A binder at this site faces a mixed chemical problem. Aromatic and aliphatic side chains, which favor burial, lie among arginines, lysines and loop backbone groups, which need polar partners if water is displaced. The target is an EF0163 family protein from Enterococcus faecalis, possibly a single domain of it, and the binder is a nanobody.

Target sequence: TDFSLSESDSKAFSEERTRDTVSETTETSVKEMKVNNKELLQSFGEAYANYSSINDRNEKLKKLMTAECIKKNGIDVKTAVQLSSEGNVETVYQSGDNKYAVILTCKQSGRTIRVLLLASVKDGKISEMTYNTIKQEY

Starting nanobody: QVQLVEYGGGSVQAGGYLRLSCVASGSIFSINEMGWYRQAPGKERELVASIDTDGFPLYADSVKGRFTISRDNAKNTVYLQMNSLKPEDTAVYYCAASKGLPGSADYWGQGTQVTVSS

A model of the two together, with the target as the first chain:
Amino acid sequence: TDFSLSESDSKAFSEERTRDTVSETTETSVKEMKVNNKELLQSFGEAYANYSSINDRNEKLKKLMTAECIKKNGIDVKTAVQLSSEGNVETVYQSGDNKYAVILTCKQSGRTIRVLLLASVKDGKISEMTYNTIKQEY
Amino acid sequence: QVQLVEYGGGSVQAGGYLRLSCVASGSIFSINEMGWYRQAPGKERELVASIDTDGFPLYADSVKGRFTISRDNAKNTVYLQMNSLKPEDTAVYYCAASKGLPGSADYWGQGTQVTVSS
């Protein structure tokens, strides 16, 4: 049938870009599709690697973290330090139930670093995280 | 439980120099970055400089070229060499340590006063 949100779709098209999707027939598959912790970790890694200032980074990261994780990592404090970063998420792995590893590369002040982020997810947000710099040898 | 103790504050004339040190003790194995913040009267605390375990430094623009941060991993000590001091460098300087993100702080020292007279 054409319950494909055609009525909501016309509302979505007029409102464009801001839409609630509600459908009882796809609730189970939408829940599975909506819960995509790899996308969360991809977004987290992108924000970690790409920013114009530490304050910019922190504001983006806070949107993806639990309140406890924000406080534990001390990113609810503003700073005047100007550091920018450009980088890429290389890979997101699921390493266990609600546990993930992200490998990323970023360039800061002429230095290229490779980072392994280890993270846990709770209720669609990063609940714990640690990082390690992956040393490159020449 | 990490303890940070600052040394080396004091009063100097503009154009002078001071060297601060900060010794870390306690559960220090998880510390990835140490650094210095400062707070002048009526202003917010600001990051001055930090250094990671590989010795890579970050500096606030206002101190680049004048201040140098370094660390001695064997002594769990970071240093801030402050040259060409200006009256606007007057502040309480705090040592800080971070377990997580670059440019963040989880532990703080008690602070040491630096006063620069014109």

Numbering runs sequentially along each chain and follows no antibody scheme. Nothing here is tested at the bench: structures and effects on binding are all computed.

At the start, the binder's CDR3 meets the target's helices and Y131, while CDR2 reaches its R111 and K135. Each mutant is built on and compared with the template, meaning the best design so far. Substitutions always refer to the binder.

## Mutant 1: L101A

L101, in CDR3, packs against the target's Y48, L61, I75 and M129. With alanine there, predicted affinity is higher, and this becomes the template. The pose shifts, and A101 rests against the target's Y48 and Y131. Leucine touches more residues, but a methyl group may let the whole loop seat better.

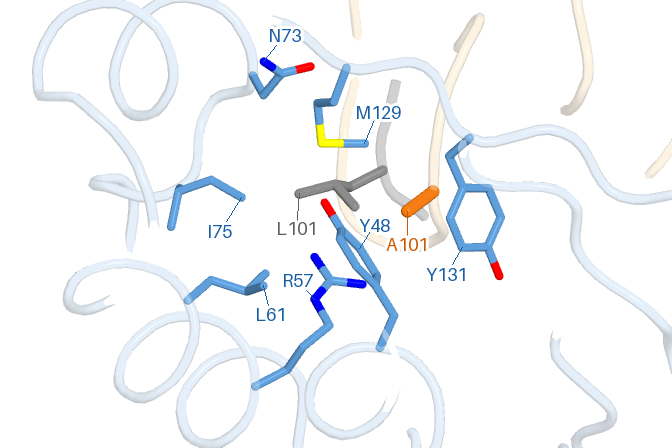
L101A near the target's Y48, L61, I75 and Y131, with the old side chain gray, the new one orange and target residues blue. In every panel, a dashed line is a polar contact in that particular model; only those that persist from model to model count as bonds in the text.

## Mutant 2: P102G

P102, also in CDR3, lies against the target's L83 and Y131, and its backbone hydrogen-bonds to the target's R57. The glycine mutant ranks far lower and is dropped. No reliable pose emerges. Glycine removes both a packing surface and a backbone restraint, and either loss could unsettle the loop.

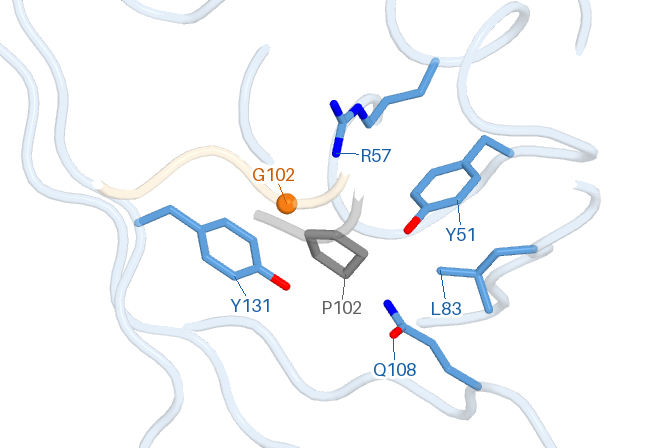
P102G beside the target's R57, L83 and Y131.

## Mutant 3: P102L

Leucine now replaces the same proline, with its contacts to the target's R57, L83 and Y131. The predicted effect is negative, though milder than for glycine, and P102 stays. The pose is again uncertain. Hydrophobicity alone appears insufficient here; leucine may be too long or restrain the backbone too little.

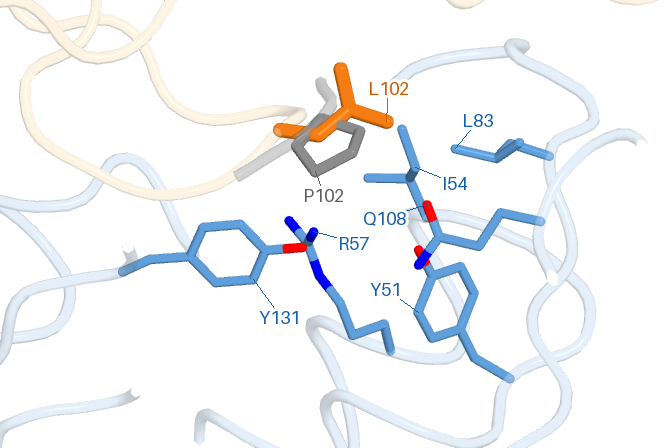
P102L with the target's I54, R57, L83 and Y131.

## Mutant 4: D54L+P102L

The same replacement of P102 is paired with one in CDR2, where D54 only grazes the target's R111 and K135 in this template. Predicted affinity is much lower, and neither substitution is kept. The model settles on no pose. Since the drop exceeds that for P102L alone, D54L probably adds harm, perhaps because a carboxylate attracts those positive groups even without close contact.

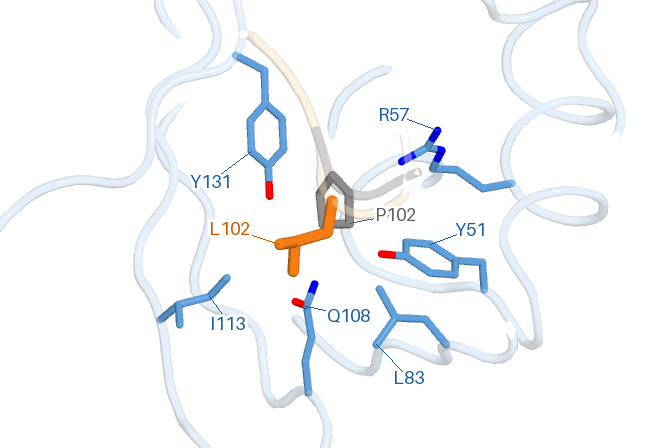
P102L in the double mutant, near the target's R57, L83 and Y131.

## Mutant 5: S104T

S104, in CDR3, makes only glancing contact with the target's N73. Threonine is predicted to be helpful and joins the template. T104 packs against N73, suggesting that the added methyl group fills a small gap while the hydroxyl preserves polarity.

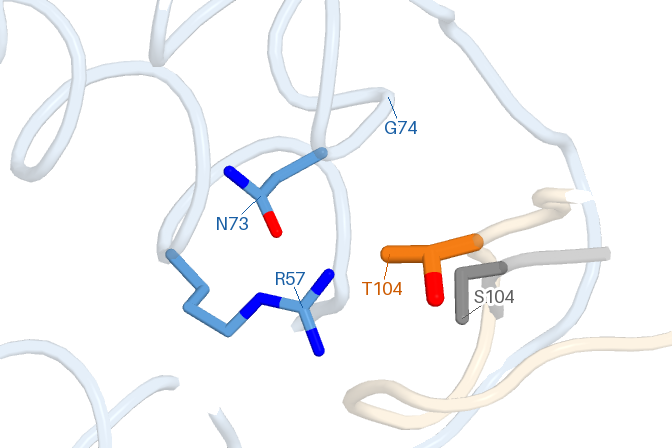
S104T near the target's R57, N73 and G74.

## Mutant 6: D52L+F56S+D106E

In CDR2, D52 forms a salt bridge with the target's R111, and F56 lies against that same arginine. D106, in CDR3, has no stable partner. The modelled interface deteriorates, so the template stands.

L52 has no lasting contact, S56 hardly reaches R111, and E106 brushes the target's K72 and N73. The binder's L47 gains a backbone hydrogen bond to the target's T79, while the binder's L58 leaves the target's V81. Stripping R111 of both a countercharge and an aromatic neighbor is a plausible cause, but the substitutions cannot be separated.

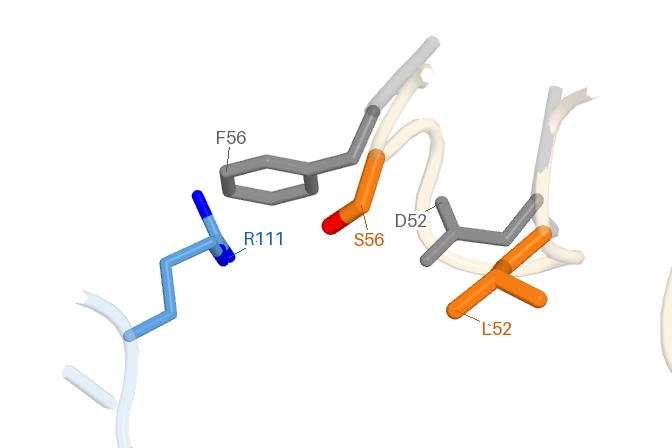
F56S and D52L around the target's R111.

## Mutant 7: F56Y+A101G+P102V

Beforehand, F56 contacts the target's R111, A101 its Y48 and Y131, and P102 its R57, L83 and Y131. The combination is predicted to be harmless but no better, and is not adopted.

Y56 still covers R111, whereas G101 only skims Y131. V102 keeps the backbone bond to R57 and packs against the target's I54. The binder's K99 gains packing with the target's T130 and a backbone hydrogen bond with Y131, and the backbone of the binder's G100 bonds to Y48. Gains and losses may cancel.

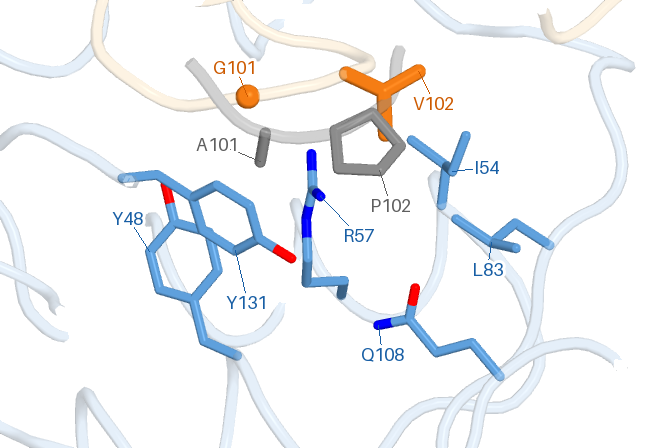
P102V and A101G among the target's Y48, I54, R57 and Y131.

## Mutant 8: L58N

L58, in CDR2, sits against the target's V81 and L83. This mutant ranks lower, and leucine is retained. N58 of the binder hydrogen-bonds to the target's S109 instead. In this template, that bond apparently does not repay the lost hydrophobic packing.

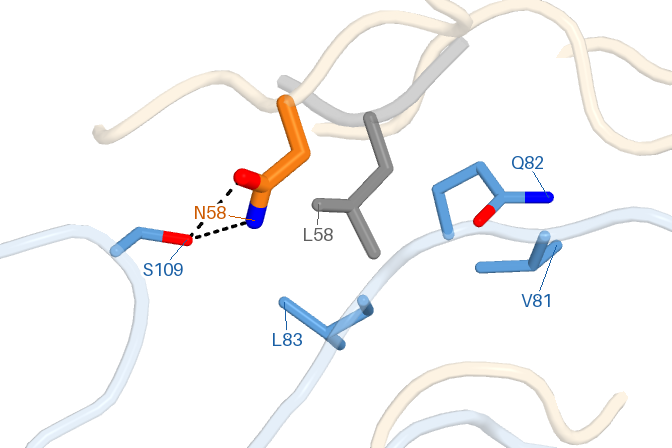
L58N near the target's V81, L83 and S109.

## Mutant 9: E33V+P102V+D106N

Neither E33, in CDR1, nor D106 has a steady partner; P102 still contacts the target's R57, L83 and Y131. The modelled interface improves, and all three substitutions are carried forward.

V33 makes no regular contact. V102 packs on the target's I54 and keeps the bond to R57, while N106 hydrogen-bonds to the backbone of the target's K72. The backbone of the binder's G103 also gains a bond to the target's N58. Compact, β-branched valine may fit where leucine and glycine do not, though this mutant cannot apportion credit.

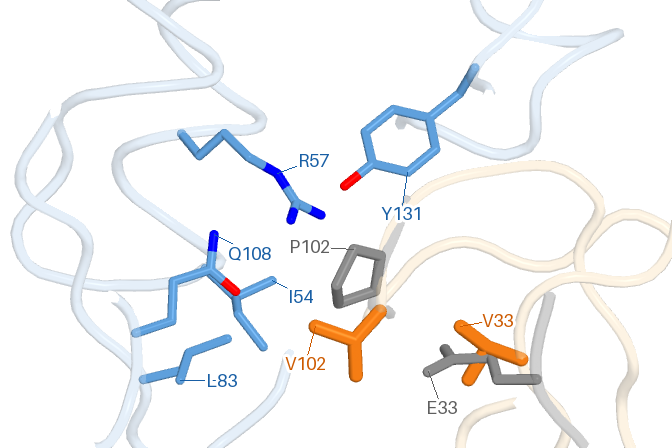
P102V and E33V, with the target's I54, R57, L83 and Y131.

## Mutant 10: A101L+G103A+T104S

Within CDR3, A101 rests on the target's Y131, G103 bonds through its backbone to the target's N58, and T104 now packs against the target's I75. The predicted effect is strongly negative, leaving the template unchanged.

L101 contacts the target's Y48, R57 and L61. A103 touches the target's I54 but lacks the bond to N58, and S104 only brushes its N73 and I75. Two earlier favorable substitutions are reversed here, so G103A cannot be blamed alone.

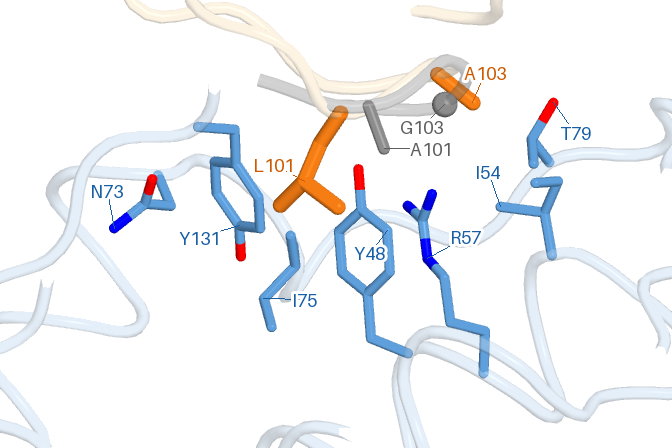
A101L and G103A near the target's Y48, I54, R57 and Y131.

## Mutant 11: D54N+Y59M+G103I

In this template D54 forms salt bridges with the target's R111 and K135. Y59, in CDR2, lightly touches the target's V81, and G103 holds its bond to the target's N58. Predicted affinity is far lower, and the mutant is discarded. No dependable pose is found. The lost charge, or a bulky residue crowding the target's helix, could each contribute.

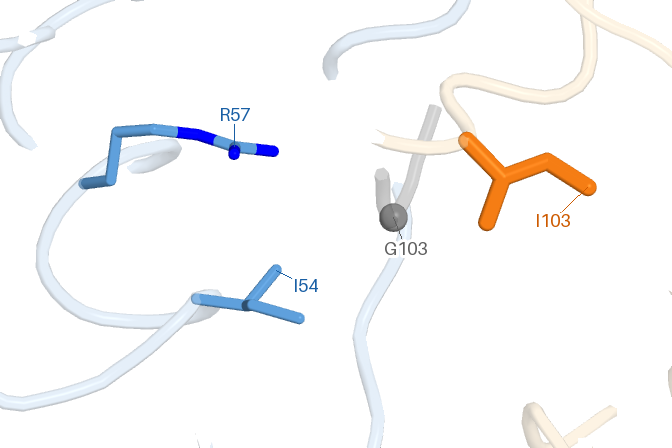
G103I laid onto the template's pose, beside the target's I54 and R57.

## Mutant 12: N106D

N106 hydrogen-bonds to the backbone of the target's K72. Restoring aspartate is predicted to be harmful, so asparagine stays. D106 barely meets the target's K72 and N73, and the binder's G103 loses its bond to the target's N58. An amide can donate a hydrogen bond to a backbone carbonyl, and a carboxylate cannot, which probably explains why a nearby lysine does not make an acid the better choice.

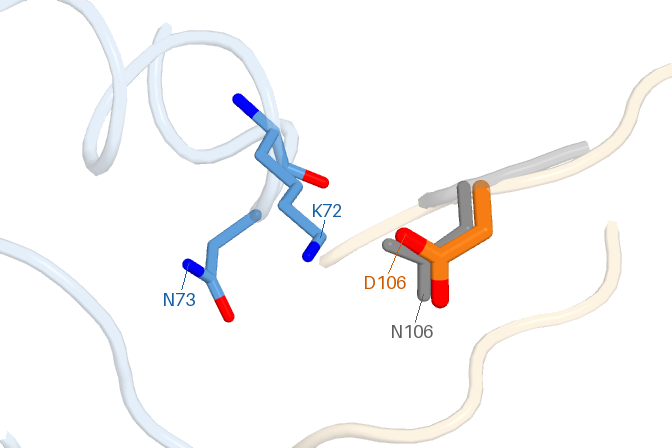
N106D next to the target's K72 and N73.

## Mutant 13: F56Y+K99T

F56 packs against the target's S109 and R111, while K99, in CDR3, just reaches its Y131. The pair ranks higher and enters the template. Y56 and T99 make essentially the same contacts as their predecessors, so contacts do not explain the gain. Removing a lysine from a binder facing a cationic site may help, but neither substitution is tested alone.

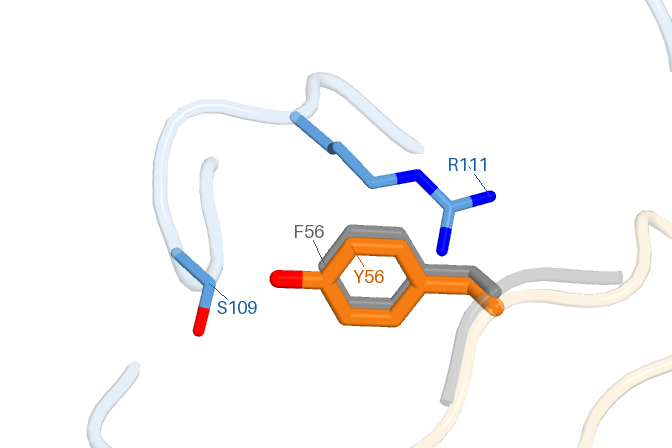
F56Y with the target's S109 and R111.

## Mutant 14: N32T+G103E+A105L

N32, in CDR1, hydrogen-bonds to the backbone of the target's Y131. In CDR3, the backbones of G103 and A105 bond to the target's N58 and G74, respectively. The modelled interface deteriorates sharply, and nothing is kept. The pose cannot be assigned with confidence. Backbone bonds require close approach, which larger side chains may prevent, and threonine may be too short to stand in for N32.

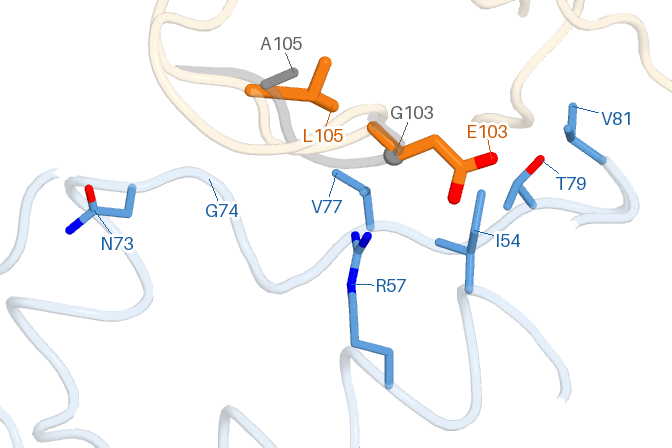
G103E and A105L laid onto the template's pose, near the target's I54, R57, G74 and V77.

## Mutant 15: F29S+G55D+L58N

F29, in CDR1, and G55, in CDR2, have no consistent target contact, while L58 packs against the target's L83. The predicted effect is positive, and all three are adopted.

S29 and D55 remain without steady partners, and the binder's N58 now lies against the target's V81. The framework engages further: E46 and A60 pack against the target's A80, and L47 makes a backbone hydrogen bond with it. Because L58N alone ranks lower in an earlier template, its effect may depend on context, or the other substitutions may outweigh it.

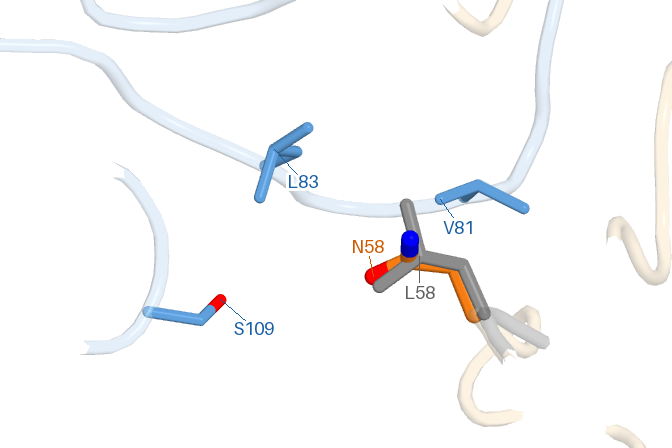
L58N in the triple mutant, near the target's V81, L83 and S109.

## The resulting design

Mutant 15 is the best overall, ranking far higher than the start with a confidently modelled interface. It carries F29S+E33V+G55D+F56Y+L58N+K99T+L101A+P102V+S104T+D106N.

Final nanobody: QVQLVEYGGGSVQAGGYLRLSCVASGSISSINVMGWYRQAPGKERELVASIDTDDYPNYADSVKGRFTISRDNAKNTVYLQMNSLKPEDTAVYYCAASTGAVGTANYWGQGTQVTVSS

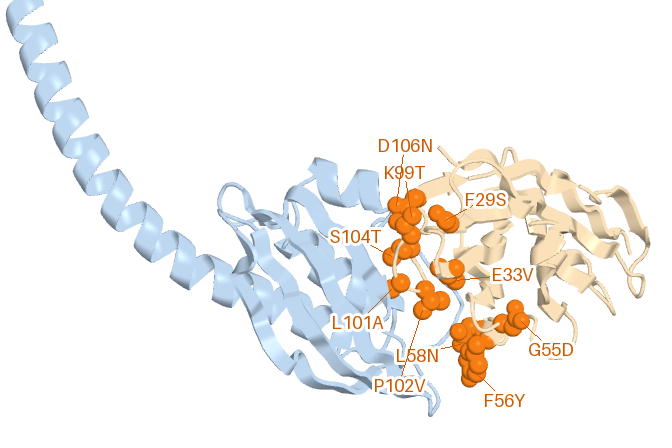
The final complex, with the target pale blue, the binder pale orange and side chains that differ from the start as orange spheres.

## What this target wants

The predictions favor a compact CDR3 that brings its backbone close to the target. Single substitutions support alanine over leucine at 101, near the target's Y48 and Y131; threonine over serine at 104, near its N73 and I75; and asparagine over aspartate at 106, for its K72 backbone. At 102, proline or valine is compatible with the bond to the target's R57, while glycine and leucine are disfavored. G103 and A105 seem best left small, although that evidence comes only from combined substitutions.

In CDR2, the models favor acids at 52 and 54 for the target's R111 and K135, with an aromatic ring at 56 against R111. Position 58 appears to depend on context. The binder's N32 bonds to the backbone of the target's Y131, and framework residues Y37, E46, L47, A60 and W108 line the target loop from V77 to V81. The changes to avoid, by these predictions, are those that crowd or loosen CDR3, put an acid at 106, or remove the negative charge facing R111 and K135.